# Reading a nanobody interface on a bacterial acetyltransferase

The target is a putative bacterial acetyltransferase, possibly one domain of the full protein.

Target sequence: MLQITFESPNQPEIIALIADLDAYQLTLYPPEAVYALDVPSLLQPHVKFAVARDAENTIVGCAAVVLYPEYGEVKRMYVKPAVRGLGAAKKLMALLEQAAREAACPVMTLETGPSQPEAIALYQRQGFERCGPFGDYRDDPLSVFMQKRLG

The site spans a stretch from Pro31 to His46, a patch around Tyr68, and a loop from Phe134 to Ser143, mixing tyrosines with many acidic side chains. The binder is a 124-residue nanobody with three binding loops, CDR1 to CDR3.

Starting sequence: QVQLVESGGGLVQAGGSLTLSCVASGRPISTYSMGWFRQAPGKEREFVAAITGRGGSTNYADSVKGRFTISRDDAKNTVYLQMNSLKPEETAVYYCAAQSDRGFVRREEYYVYWGQGTQVTVSS

Predicted complex (target, then binder):
Amino acid sequence: MLQITFESPNQPEIIALIADLDAYQLTLYPPEAVYALDVPSLLQPHVKFAVARDAENTIVGCAAVVLYPEYGEVKRMYVKPAVRGLGAAKKLMALLEQAAREAACPVMTLETGPSQPEAIALYQRQGFERCGPFGDYRDDPLSVFMQKRLG
Amino acid sequence: QVQLVESGGGLVQAGGSLTLSCVASGRPISTYSMGWFRQAPGKEREFVAAITGRGGSTNYADSVKGRFTISRDDAKNTVYLQMNSLKPEETAVYYCAAQSDRGFVRREEYYVYWGQGTQVTVSS
Repeated sequence: MLQITFESPNQPEIIALIADLDAYQLTLYPPEAVYALDVPSLLQPHVKFAVARDAENTIVGCAAVVLYPEYGEVKRMYVKPAVRGLGAAKKLMALLEQAAREAACPVMTLETGPSQPEAIALYQRQGFERCGPFGDYRDDPLSVFMQKRLG
Repeated sequence: QVQLVESGGGLVQAGGSLTLSCVASGRPISTYSMGWFRQAPGKEREFVAAITGRGGSTNYADSVKGRFTISRDDAKNTVYLQMNSLKPEETAVYYCAAQSDRGFVRREEYYVYWGQGTQVTVSS
């Protein structure tokens, strides 16, 4: 049974998990194309950080939402390979969506890359659709932007 | 984890020019949005200019448009603020700041890293 809660990102296990995500992204994209949100940024008050734990209380995944007035941007979505297929990403997203609704954000957004077709498909199944760049992002062949309106 | 150190402040006559520098250490800043803010005596800190990472999009407060220019040299891990045609009311402590977000570059609450500031004094 996975437990999904908001927790501080400033934990050794989270720092290691984020490092694994960064290493993976660097296998796909040059460093300048990776829009990584670091741990001090994740500790900001407008950021909600969600953690997935297994029955043994081991951290197996995480995700964050950065809450702006116009949208909530999903960052740092990662689930360890060993627990993929158990719905962890969907449960993490559901908790982030709850936080965005509580903050009256009308839209969830995210940026991912064209070399991650399985992630794109996962987000589409969760109701995200492709969109143009948001915030200070620019059009970029290495970026896929997606959004989900919150009713 | 990112340290920012400003330099280049000082005393200048009205109408003069100064270049501020902000050197970053600890991590490369190439993907960070970098901003300059200033605080005059007795006033709240206000936005001056920002430059995003990758792409280098710039944003300026209305009061400085056309006179100030922000730029970055990612190879030197440095951000600059060229200030021309300085006015006495621009006397302030100028702060360099950084954020890794792509959100609202004009709002100081989204900036995580801050320098200690450099004093700029513009005499009449």

Residues are numbered sequentially along each chain, not by an antibody scheme. Nothing here has been tested at the bench: structures and binding effects alike are computed. Each variant is built on, and compared with, the best design so far.

## G103F and Y113M

In CDR3, Gly103 hydrogen-bonds through its backbone to target Tyr68, while Tyr113 bonds to target Asp38 and rests against Pro40. What happens when they become phenylalanine and methionine?

Result: Predicted affinity decreases sharply. The variant cannot be placed reliably on the target, and this pairing cannot tell us which change is responsible.

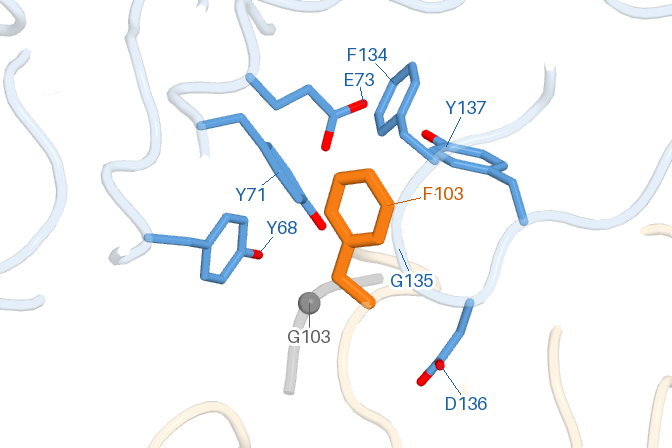
G103F near target Tyr68, Tyr71 and Asp136, with the old side chain gray, the new one orange and target residues blue. Here and below, any dashes link polar atoms that lie close in one sampled model; the text counts only contacts that most of the models share.

## G103F

What if Gly103, with its backbone bond to target Tyr68, is the only residue changed?

Result: This variant also ranks far worse, with no dependable binding geometry. Phenylalanine alone is enough, perhaps because the loop needs glycine's small size or backbone freedom.

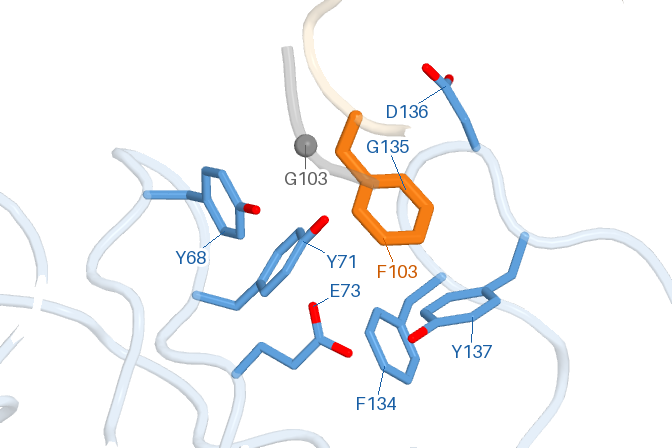
G103F with target Tyr68, Tyr71, Glu73 and Phe134 to Tyr137.

## S57T

Ser57 in CDR2 hydrogen-bonds to target Arg138. How does threonine, with an extra methyl group, compare?

Result: The ranking is essentially unchanged, and serine stays. Thr57 makes no lasting contact, suggesting that the bond contributes little.

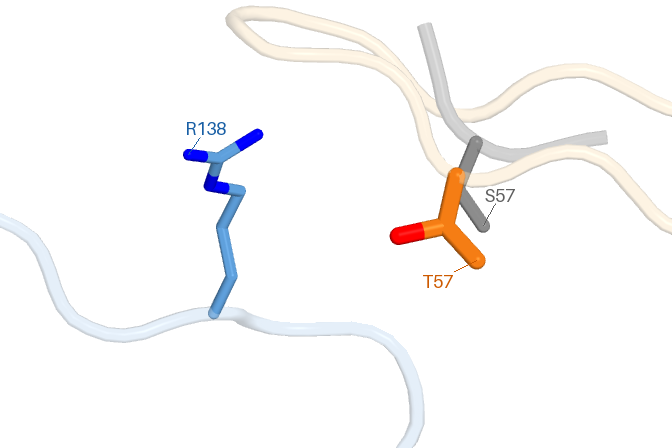
S57T beside target Arg138.

## N59W

Asn59 in CDR2 has no consistent partner on the target. What does a large tryptophan do here?

Result: Predicted affinity increases, and N59W is carried forward. Trp59 lies against target Asp136 and Arg138, plausibly covering surface that asparagine could not reach. Binder Arg102 also gains bonds to target Glu111 and Ser143, while binder Arg54 gains contact with Leu142 and loses a hydrogen bond to Tyr35.

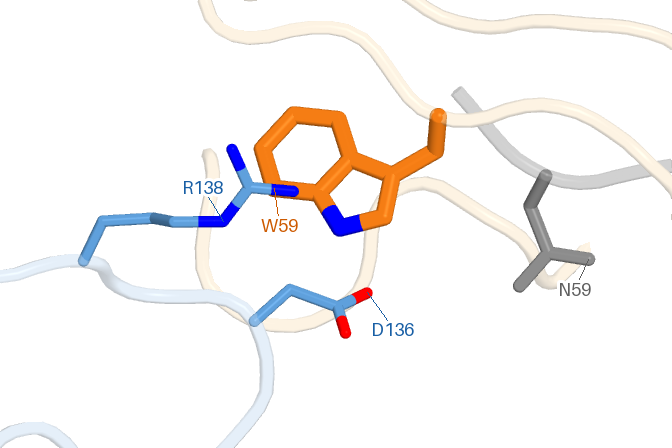
N59W with target Asp136 and Arg138.

## E109N

Glu109 in CDR3 likewise has no regular target contact. What follows from swapping it for neutral asparagine?

Result: There is a large predicted loss, and the binding geometry becomes uncertain. The contacts do not explain why.

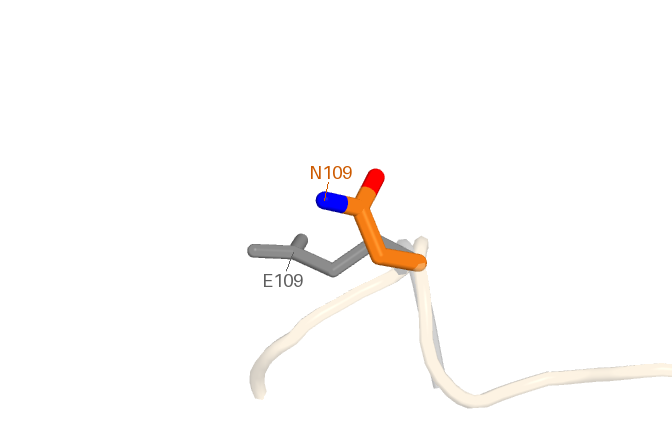
E109N overlaid on the earlier design's pose, with no target residue near enough to draw.

## Y32H

Tyr32 in CDR1 starts out hydrogen-bonded to target Asp38. How does the smaller histidine ring fare?

Result: The variant is far inferior by the score and has no trustworthy placement. Histidine may lack the reach or bulk that tyrosine supplies.

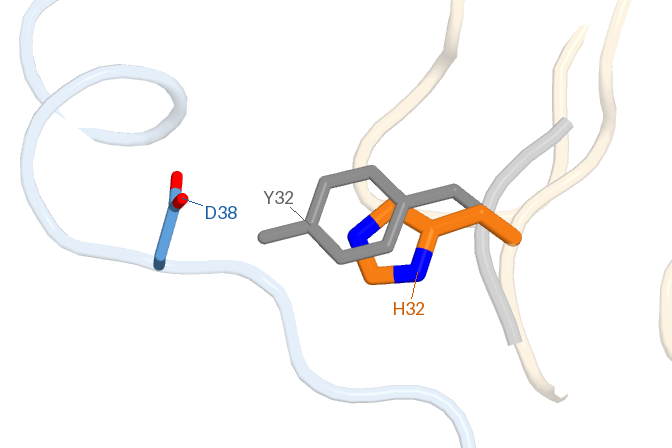
Y32H beside target Asp38.

## R106Y and Y113H

Binder Arg106 forms a salt bridge with target Asp136, and Tyr113 meets target Asp38 and Pro40. What do tyrosine and histidine, respectively, bring?

Result: The pair ranks far worse. His113 preserves tyrosine's contacts, but Tyr106 disengages, and binder Arg102 loses target Glu111 and Ser143 despite small gains elsewhere. The missing charge at 106 is a likely cause, though neither change is isolated.

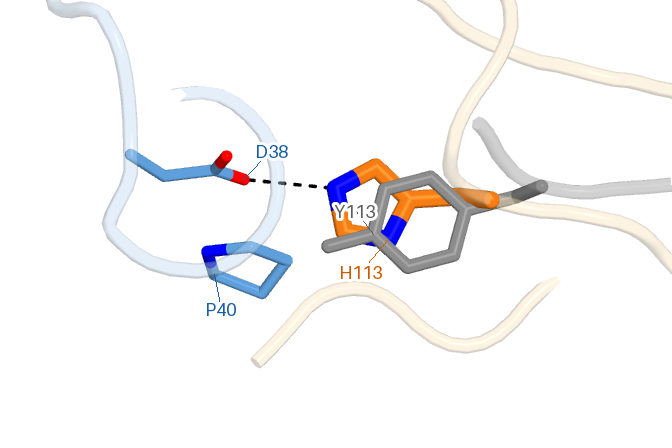
Y113H with target Asp38 and Pro40.

## V105F

Val105 in CDR3 touches target Asp136 and hydrogen-bonds to it through the backbone. What is the effect of enlarging it to phenylalanine?

Result: Predicted affinity falls steeply, and no convincing complex emerges. The ring may crowd the close backbone approach to Asp136.

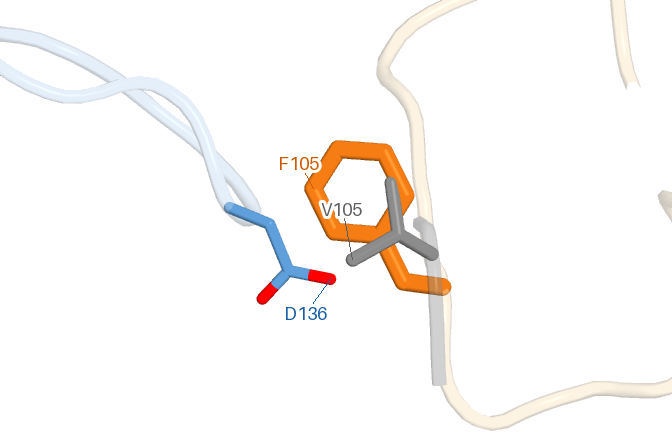
V105F beside target Asp136.

## Y32K and G103K

Binder Tyr32 bonds to target Asp38, and Gly103 now pairs backbone to backbone with target Asp136. How do two lysines fare on this acidic surface?

Result: They bring a large predicted loss and leave the placement unresolved. Both positions have already proved sensitive, so either change could be responsible.

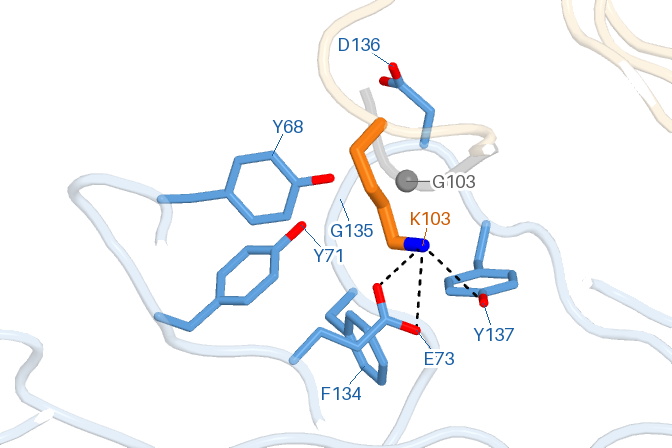
G103K among target Tyr68, Tyr71, Glu73 and Asp136.

## R102Y

Arg102 in CDR3 bridges to target Glu111, bonds to Ser143 and lies against Tyr137. What happens with tyrosine instead?

Result: The variant probably ranks worse, so arginine stays. Tyr102 touches target Tyr35 and Tyr137 but makes neither polar link, and binder Ser100 loses a bond to Asp38. Aromatic contact seems an incomplete substitute for charge.

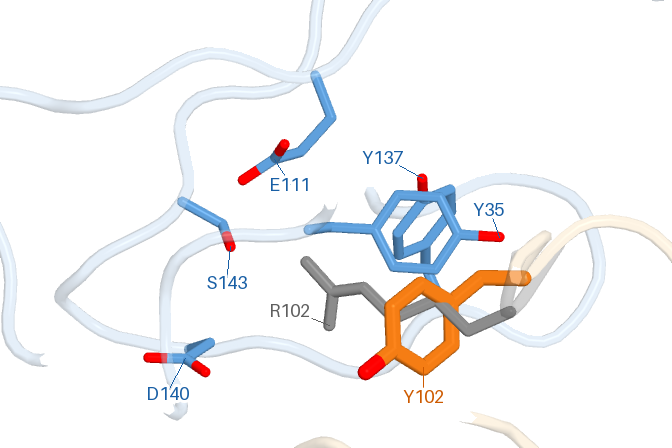
R102Y with target Tyr35, Glu111, Tyr137, Asp140 and Ser143.

## Y110N

Tyr110 in CDR3 leans on target His46 and Tyr68. What comes of shrinking it to asparagine?

Result: A large predicted gain makes this the best design so far. Asn110 hydrogen-bonds to both residues and still touches Tyr68, so a compact amide appears to suit their polar groups better than a ring does. Binder Arg107 also reaches Tyr68 and Gly53 bonds to target Tyr35, although binder Asp101 loses its bond to Tyr68 and Tyr113 its contact with Pro40.

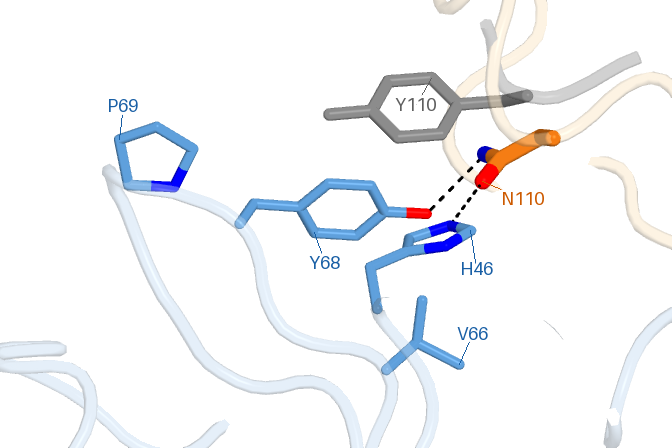
Y110N with target His46, Val66, Tyr68 and Pro69.

## R106E

Binder Arg106 now holds target Asp136 through a salt bridge, a backbone bond and close contact. What does reversing its charge do?

Result: Predicted affinity decreases greatly, with no credible docking. Glutamate would face a like charge, supporting the idea that this position needs to be positive.

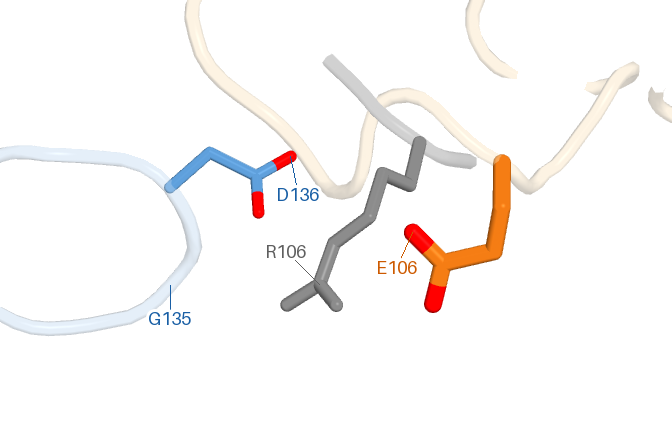
R106E beside target Gly135 and Asp136.

## F104R and E109N

Binder Phe104 contacts target Tyr68, Tyr71, Gly135 and Asp136, while Glu109 now touches target His46. How do arginine and asparagine perform together?

Result: The variant is superior by the score, and both changes are kept. Arg104 stays against the tyrosines, bonds to Tyr71 and forms a salt bridge with target Glu70, which binder Arg107 gives up. Asn109 only grazes target Gln44 and His46. The new contacts point to arginine, but this variant alone cannot assign credit.

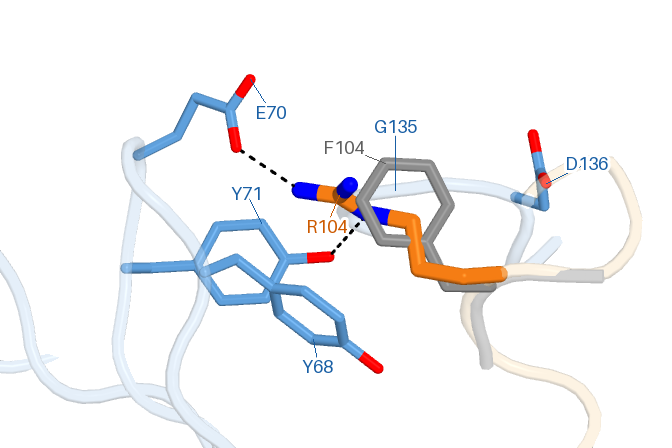
F104R with target Tyr68, Glu70, Tyr71, Gly135 and Asp136.

## R102P

Binder Arg102 now bridges to target Glu111 and Asp140, bonds to Ser143, and touches Tyr35 and Tyr137. How does rigid proline compare?

Result: It ranks worse. Pro102 retains the tyrosine contacts but none of the polar ones, and binder Ser100 picks up a bond to the backbone of target Ala36. As with tyrosine, losing the charged tip probably accounts for the decline.

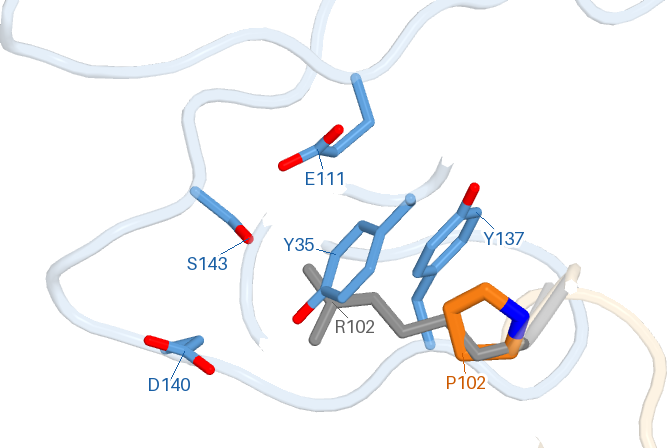
R102P with target Tyr35, Glu111, Tyr137, Asp140 and Ser143.

## R54F and S57A

In CDR2, Arg54 bridges to target Asp140, bonds through its backbone to Tyr35, and touches Glu32, Ala33 and Leu142. Ser57 rests against target Arg138. What if they become phenylalanine and alanine?

Result: The predicted loss is large, and the complex is poorly defined. Since position 57 tolerated threonine, Arg54 is the likelier cause, though that remains an inference.

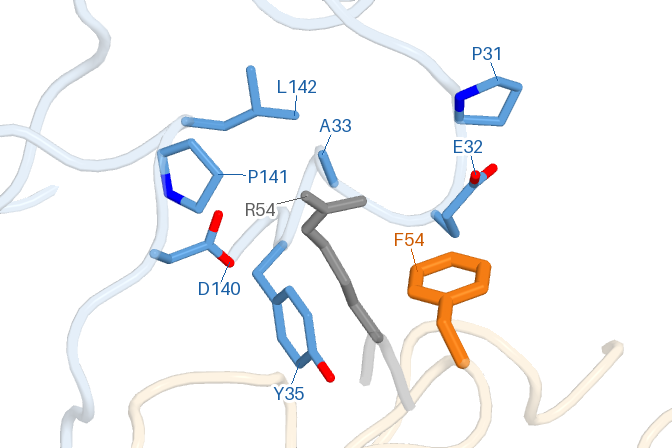
R54F overlaid on the earlier design's pose, near target Glu32, Ala33, Tyr35, Asp140 and Leu142.

## R104F

Binder Arg104 engages target Tyr68, Glu70 and Tyr71. What happens if phenylalanine returns while Asn109 remains?

Result: The variant ranks far worse. Phe104 touches the same residues without the salt bridge or hydrogen bond, and binder Arg54 loses target Leu142. This isolates arginine's value alongside Asn109, probably from combining flat contact with charge. E109N has shown no benefit of its own.

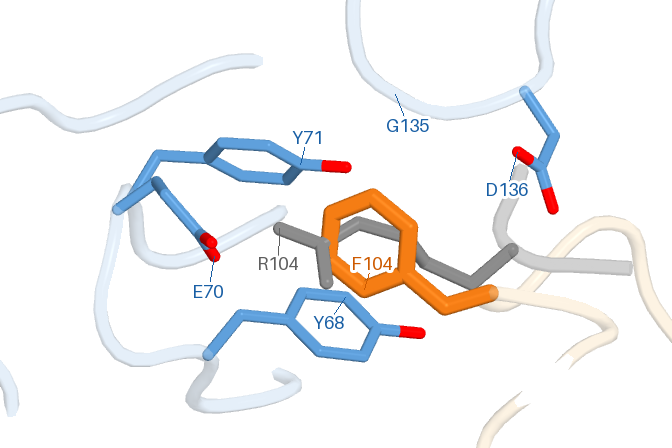
R104F with target Tyr68, Glu70 and Tyr71.

## G103D

Binder Gly103 still pairs with the backbone of target Asp136. What does aspartate do in its place?

Result: Predicted affinity drops markedly, and the nanobody adopts a different pose. Asp103 touches target Tyr35 and forms a salt bridge with Lys75. As with phenylalanine, a side chain here seems incompatible with the earlier fit.

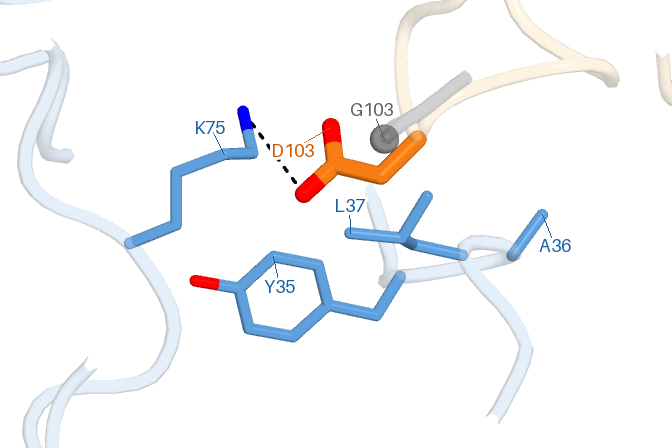
G103D with target Tyr35, Ala36, Leu37 and Lys75, the old binder overlaid on the new pose.

## The final design

The overall best carries N59W, F104R, E109N and Y110N. It ranks far better than the start, with a confidently predicted interface.

Final sequence: QVQLVESGGGLVQAGGSLTLSCVASGRPISTYSMGWFRQAPGKEREFVAAITGRGGSTWYADSVKGRFTISRDDAKNTVYLQMNSLKPEETAVYYCAAQSDRGRVRRENNYVYWGQGTQVTVSS

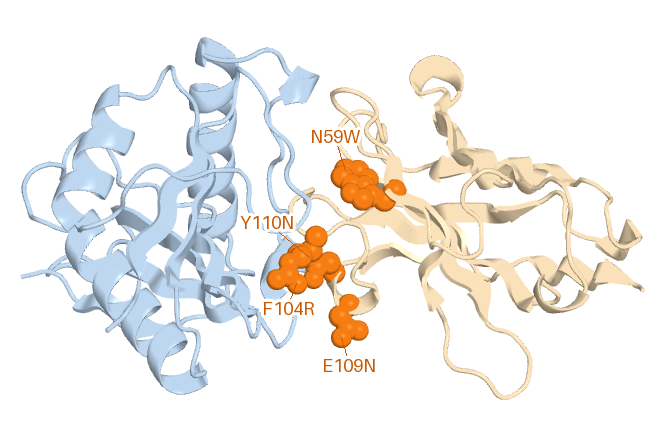
The final complex, with the target pale blue, the binder pale orange and side chains that differ from the start as orange spheres.

## What this target wants

The predictions favor an arginine-rich CDR3 matched to acidic partners: binder Arg102 for target Glu111 and Asp140, Arg104 for Glu70 and the neighboring tyrosines, and Arg106 for Asp136. Between them, Gly103 and compact Val105 appear to let the backbone approach Asp136 closely.

Around this core, they favor a broad tryptophan at binder position 59 against target Asp136 and Arg138, and a small hydrogen-bonding asparagine at 110 for His46 and Tyr68. Tyr32 is worth keeping, as are Arg54 and Tyr113, though those two were never changed alone. Position 57 accepts serine or threonine.

The computed results argue against side chains at 103, bulk at 105, removing the CDR3 arginines at 102, 104 or 106, and using Asn109 without Arg104.